The target, a cell wall hydrolase from Sphingomonadales (possibly a single domain): MASKPDVEMTVTGNGDIIFIPGIADTKPMKVPEEELLPEEDDRTEQPVSAASLRELVRAQNTDIALSAEERCLAGTVYFESKGESLAGQLAVAKVVLARKNSGRFPSSICGVVYQKSQFSFVRGNQMPKINTSSKSWRNAVAITQIALNDAWDSPVEGALFFHAKRVRPGWRLKHLGSVDNHIFYR

The starting design, a 66-residue minibinder: QDDDLFTEEELRSFAELLLGPGNKEITFDEFKAEYYKLYKENGGFLSYSEFMNEMRSKGYKFLENQ

Predicted complex (target, then binder):
Amino acid sequence: MASKPDVEMTVTGNGDIIFIPGIADTKPMKVPEEELLPEEDDRTEQPVSAASLRELVRAQNTDIALSAEERCLAGTVYFESKGESLAGQLAVAKVVLARKNSGRFPSSICGVVYQKSQFSFVRGNQMPKINTSSKSWRNAVAITQIALNDAWDSPVEGALFFHAKRVRPGWRLKHLGSVDNHIFYR
Amino acid sequence: QDDDLFTEEELRSFAELLLGPGNKEITFDEFKAEYYKLYKENGGFLSYSEFMNEMRSKGYKFLENQ
């Protein structure tokens, strides 16, 4: 497949558009049904003490000092998925982790988050100030802990890319599904 | 439940990223007003991405000295 290089709108365009190297100019792919990803399953198979993601989030101890890697992940969840469901927040967290582990992106969480042209809320090596007394921040920290411990499945496990539903990037990627206001791909 | 909104300090940092290519100048007070309007129109769910994409699609450009 021939494709344009990088997407020009990465720096000035939508702000948090995720690059897809070497892919452009096609219609959005059809979303394959269940074959591309398992649907989210909120039924517990192993631990019976957390019947839902909400219950698991409330069980996390978020009054702790965060490592730099944890702060990078929680900050990304905070800015990119504020207002999304907890499942949507987990999906965003797991994209960052999947990138870190893929060999195609930087090998640290902060490396992925600070990668040039990936997240427009990042300036140089810094994030904007965060309202750390907010429930949204506590949820982002809890989601970070859950994602790092692999304690709950994402509804779009394996996703490496996402964009807001209002964006039409023309990517030729494997659709994995939508969660709230984001569409996720591999 | 009660903090789905970005703070004023957060919103100012977002406004500083609205550099172009649009040519409709907007003040910070107008930027904030657009945020709250879109937040309500979307039923109280407005991520950074959705807000900034809308502002760019409307052609807004923030003019403030750095």

The site on the target consisted mostly of loops. It took in helical Tyr78, Phe79 and Glu80, the loop following them, a long stretch from Lys116 to Ser136, and a patch around Arg166, Asn181 and His182. Nothing was assayed; all structures and effects on binding were predicted by a model. Each mutant was compared with its parent, the best design up to that point.

The first mutant combined D4P in the binder's opening loop, F14E in helix 1 and N53Q in helix 3. The starting design had no reliable placement on the target, so the old residues had no assignable contacts. Put simply, the replacements weakened predicted binding. The mutant could not be placed either, leaving the loss unexplained.

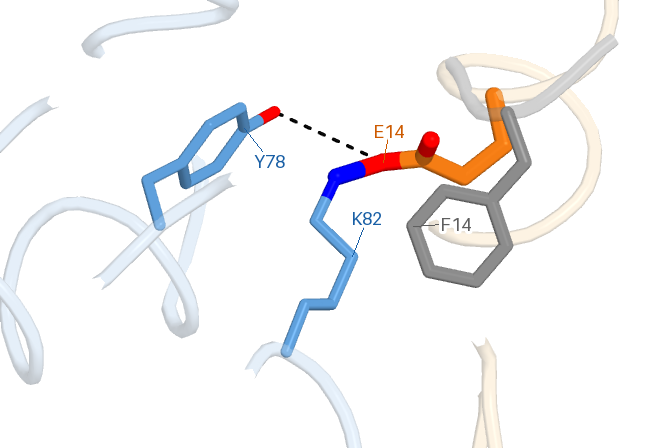
F14E near target Tyr78 and Lys82, with the parent overlaid on the mutant's pose, the old side chain gray, the new one orange and target residues blue. In every panel, a dashed line is a polar contact in that particular model; only those that persist from model to model count as bonds in the text.

E10D shortened an acidic side chain in helix 1, again with no known partners. With this replacement, the binder was expected to bind about as tightly as before. Its position remained uncertain, and the starting design stayed the parent.

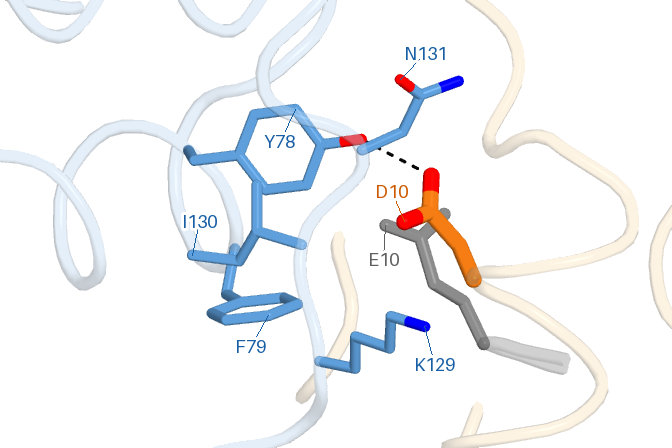
E10D beside target Tyr78, Ile130 and Asn131.

Y48A removed a large aromatic ring, also without defined contacts, from helix 3. In the prediction, this mutant far outperformed the parent, and it took the parent's place. The binder now docked clearly, with its Ala48 making a backbone-to-backbone hydrogen bond to target Phe79 and resting against target Phe79 and Phe121. The tyrosine had probably obstructed this close approach of the main chains.

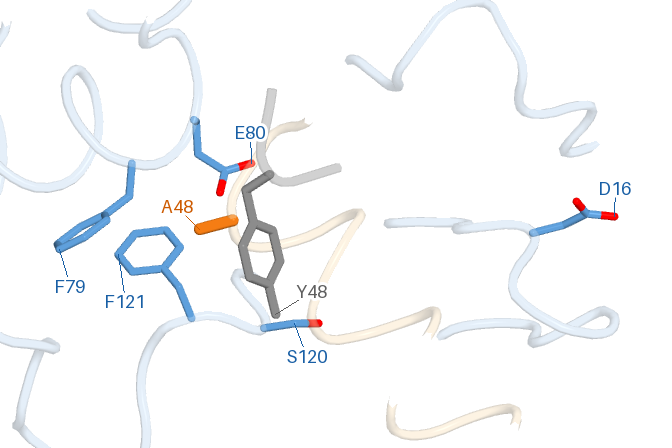
Y48A among target Phe79, Glu80, Ser120 and Phe121.

D4E, E10L and A48V came together. Binder Asp4 had grazed target Lys82 and Gly83, and Ala48 had sat against the two target phenylalanines. Binder Glu10 had lain along target Tyr78, Ile130 and Asn131, hydrogen bonding to the tyrosine and the asparagine's backbone. The binder carrying these replacements fell far below the parent in modelled binding. It no longer docked convincingly, perhaps through lost hydrogen bonds at position 10 or crowding by the branched valine.

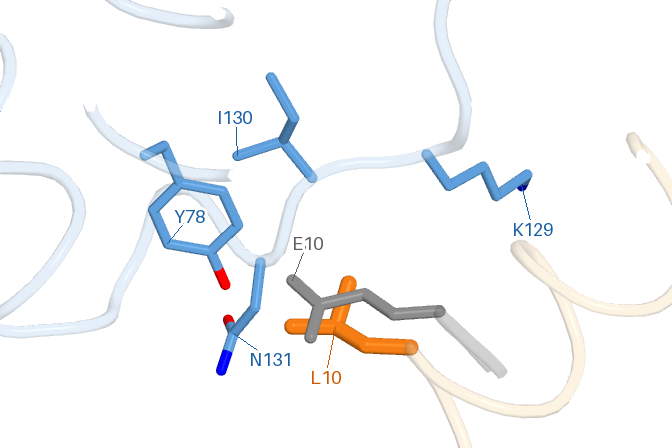
E10L overlaid on the parent's pose, near target Tyr78, Ile130 and Asn131.

E9K reversed the charge of a helix 1 residue that had formed a salt bridge with target Lys129. The E9K variant showed much poorer predicted binding. No dependable pose remained, likely because an attraction had become a repulsion between lysines.

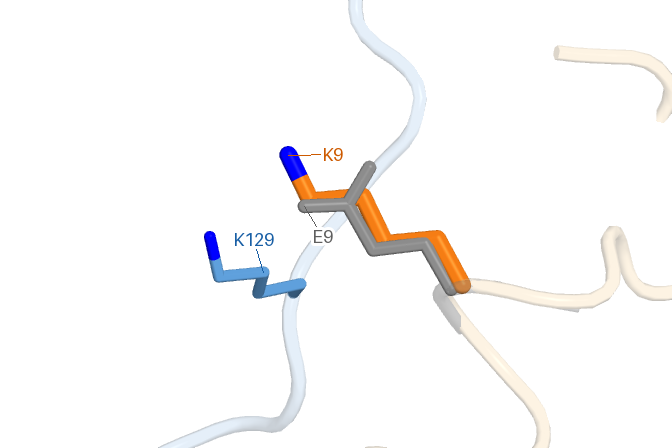
E9K overlaid on the parent's pose, beside target Lys129.

The next mutant joined E10L and L19E in helix 1 with E54S in helix 3. Binder Glu10 had hydrogen bonded to target Tyr78 and Asn131, the Leu19 backbone had bonded to target Arg123, and Glu54 had formed a salt bridge with target Arg166. Computed binding was greatly diminished. The binder again lacked a clear placement. Both mutants containing E10L had now lost the pose, which cast suspicion on it, although neither tested it alone.

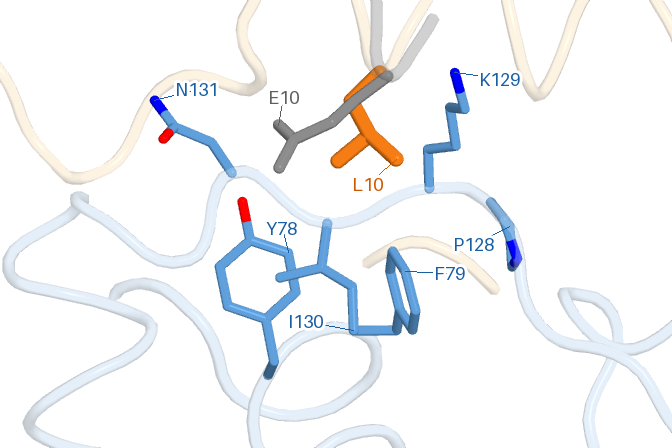
E10L with target Tyr78, Phe79 and Pro128 through Asn131.

F45H changed a binder loop residue that had leaned on target Ser81, Glu84, Asn181 and His182. In short, the binder was predicted to hold the target much as before. The histidine kept touching target Glu84 and Asn181 and hydrogen bonded to the former. Gains and losses elsewhere may have balanced, and the parent was retained.

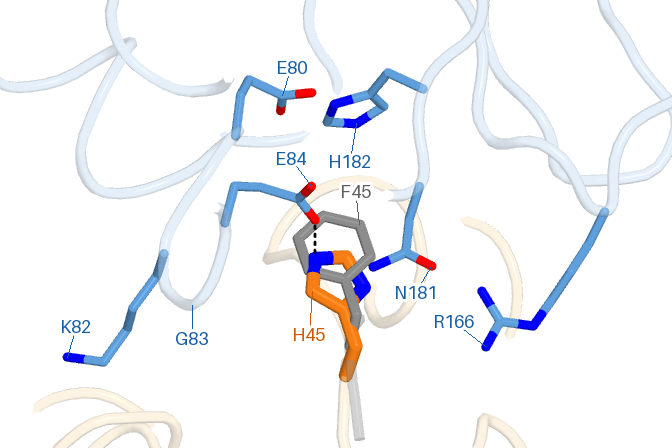
F45H near target Glu84, Asn181 and His182.

S13Q lengthened a helix 1 residue that had nestled against target Pro128 and Lys129, hydrogen bonding to the latter's backbone. With S13Q, the binder was expected to bind less tightly. Glutamine kept those contacts, but the binder shifted, gaining some interactions and losing others, including its Leu19 backbone bond to target Arg123. The longer side chain probably fitted only by displacing the helix.

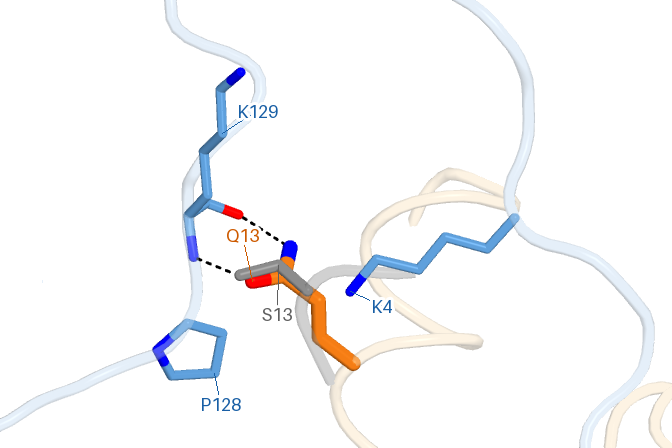
S13Q beside target Pro128 and Lys129.

M52Q put an amide in helix 3 where methionine had rested on target Ser120. The parent remained the better binder in the prediction. Glutamine added hydrogen bonds to that serine's side chain and backbone, but the pose moved and the binder lost backbone bonds to target Arg123. The new bonds may not have repaid the cost of stripping water from the amide.

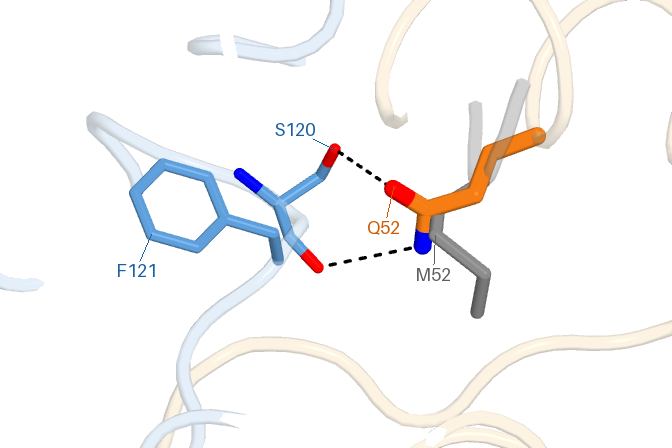
M52Q beside target Ser120 and Phe121.

D4N, F14M and M52I were tried together. Binder Asp4 had skimmed target Lys82 and Gly83, Phe14 had pressed on target Phe79 and Pro128, and Met52 had touched target Ser120. This binder surpassed the parent in modelled binding and was carried forward, with Y48A still in place. Its Asn4 settled against target Gly83, while Met14 and Ile52 kept their predecessors' partners. A shift brought binder Leu17 onto target Gln126 and Met127, and Leu18 onto target Phe121. Better nonpolar fit was plausible, but those same gains had accompanied F45H and M52Q without benefit, and no single replacement could be credited.

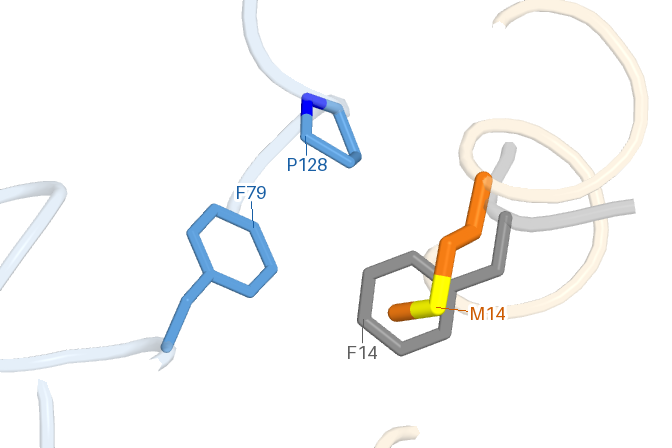
F14M with target Phe79 and Pro128.

A48Q and S49H in helix 3 were combined with Q66G at the binder's tail. Binder Ala48 had contacted target Phe79 and Phe121, Ser49 had hydrogen bonded to target Glu80 and the Ser120 backbone, and Gln66 had brushed target Arg123 and Gly124. The variant showed far poorer computed binding. Binder Gln48 preserved the alanine's contacts and Gly66 remained marginal, but His49 merely lay against target Glu80. Loss of the serine's hydrogen bonds seemed the likeliest cause, though it was not isolated.

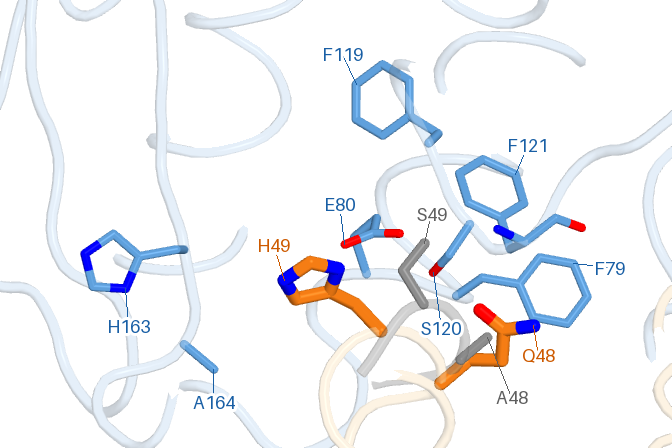
S49H and A48Q among target Phe79, Glu80, Ser120 and Phe121.

P21E altered a binder loop residue with no lasting contact with the target. Predicted binding was essentially preserved. The glutamate found no partner either, which probably explained the indifference, and it was not kept.

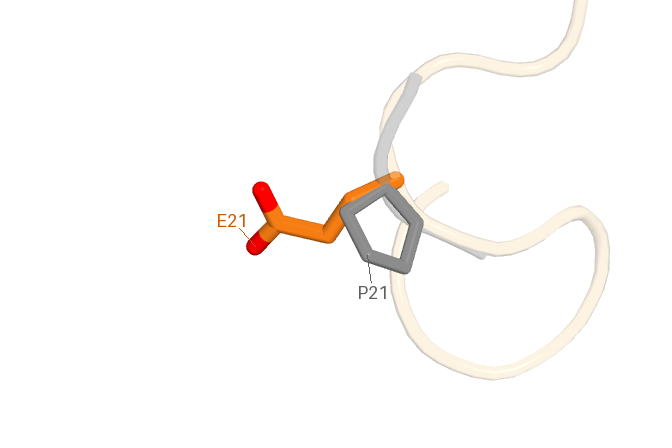
P21E, with no target residue near enough to be drawn.

F45H was tried again on the current parent, whose Phe45 touched target Gly83 and Asn181. Put simply, it left modelled binding about where it was. Histidine lay against the asparagine and hydrogen bonded to it, apparently an even trade, so the parent stood.

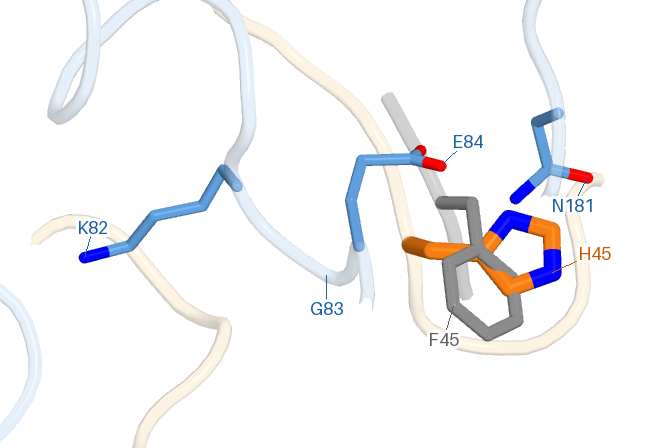
F45H near target Gly83, Glu84 and Asn181.

L17K introduced a charge in helix 1 where leucine had fitted against target Arg123, Gln126, Met127 and Pro128. With L17K, the binder was expected to bind far less tightly. Lysine made no stable contact, the pose moved, and binder Asp3 lost its hydrogen bond to target Ser136. A positive side chain probably suited neither the nonpolar surface nor the nearby arginine.

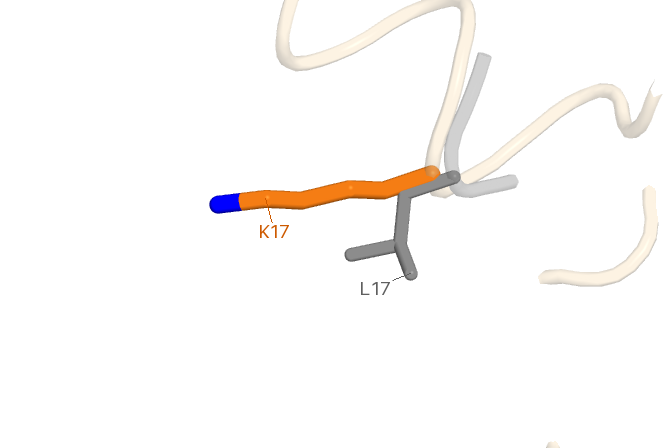
L17K with the parent overlaid on the mutant's pose and no target residue near enough to be drawn.

S47N changed the loop residue just before helix 3, which had rested on target Glu80. The mutant roughly matched the parent in predicted binding and was not adopted. Asparagine added hydrogen bonds to target His182 and the target Glu80 backbone, perhaps only replacing bonds to water.

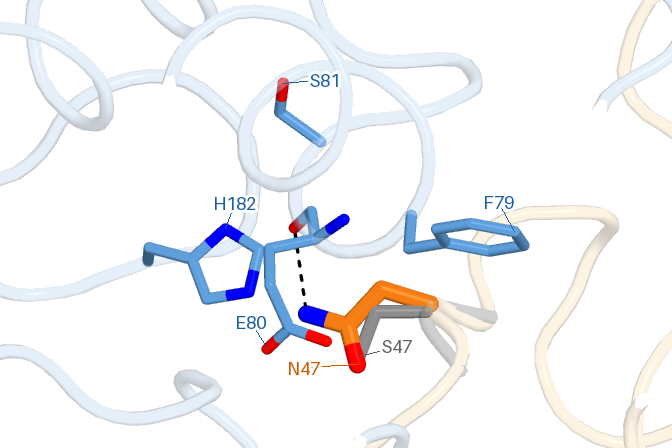
S47N near target Glu80 and His182, with the parent overlaid on the mutant's pose.

N53D placed a charge on a helix 3 residue that had hydrogen bonded to target Ser120. The binder carrying it was modelled as about level with the parent, which stayed. Aspartate kept the bond, suggesting that either side chain could serve.

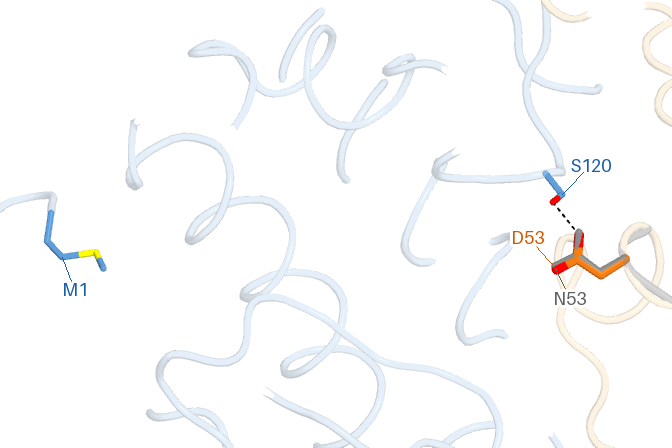
N53D beside target Ser120.

L5A was combined with F45H and N53D. Binder Leu5, in the opening loop, had scarcely reached target Lys82, while Phe45 had touched target Gly83 and Asn181, and Asn53 had bonded to target Ser120. The variant showed essentially unchanged computed binding and was set aside. Binder Ala5 stayed peripheral, and the other replacements behaved as they had singly. Hydrogen bonds from binder Asn42 and Glu50 to target Arg166 and His182, respectively, disappeared at no evident cost.

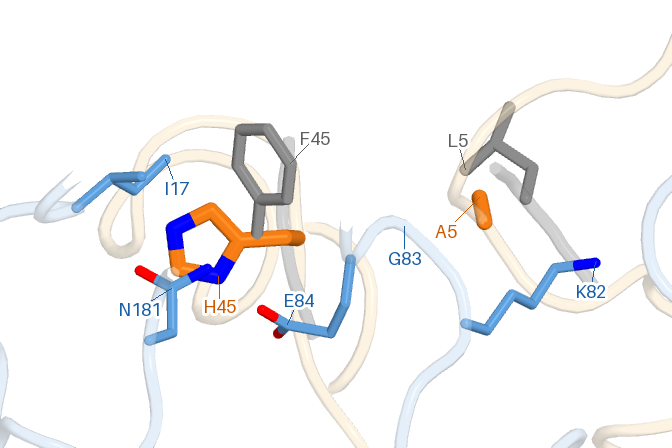
F45H and L5A with target Lys82, Gly83, Glu84 and Asn181.

L5E put an acid where the binder's leucine had grazed target Lys82. Predicted binding held about steady, and the parent was kept. The glutamate formed no salt bridge, probably because it too lay at the fringe of the interface.

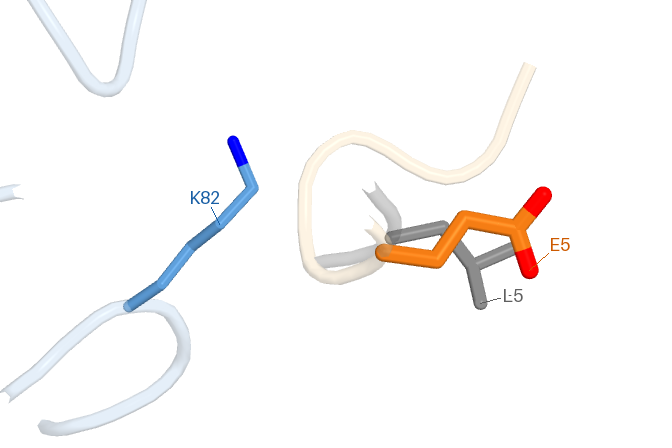
L5E beside target Lys82.

The best design overall carried D4N, F14M, Y48A and M52I, had a confidently modelled interface, and was predicted to bind far better than the start: QDDNLFTEEELRSMAELLLGPGNKEITFDEFKAEYYKLYKENGGFLSASEFINEMRSKGYKFLENQ

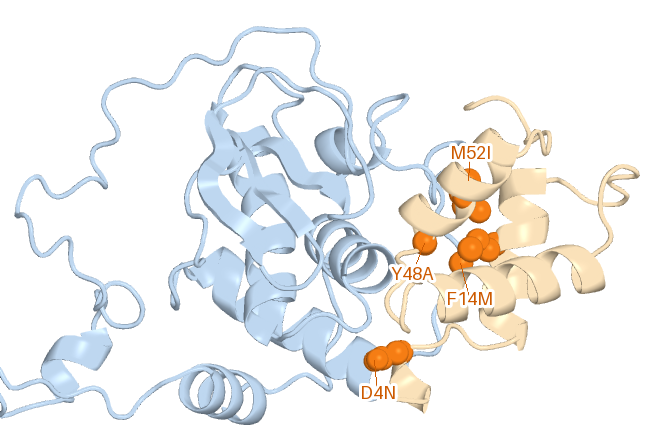
The final complex, with the target pale blue, the binder pale orange and the side chains at D4N, F14M, Y48A and M52I as orange spheres.

The predictions favored a close approach of binder helix 3 to target Phe79, Glu80, Ser120 and Phe121. That meant alanine rather than tyrosine at binder position 48, a small hydrogen-bonding serine at 49, and a nonpolar residue rather than glutamine at 52. In helix 1, they favored Glu9 opposite target Lys129, Glu10 bonded to target Tyr78 and Asn131, a compact Ser13, and hydrophobic residues at 14 and 17 around target Pro128. The preferences at binder positions 10, 14 and 49 were less certain, since they rested on combined replacements.

Binder positions 5, 21, 45, 47 and 53 tolerated the replacements tried, and extra hydrogen bonds alone brought no predicted gain. The clearest things to avoid in the binder were lysine at 9 or 17, tyrosine at 48 and glutamine at 13 or 52, along with combinations that removed the hydrogen bonds of Glu10 or Ser49.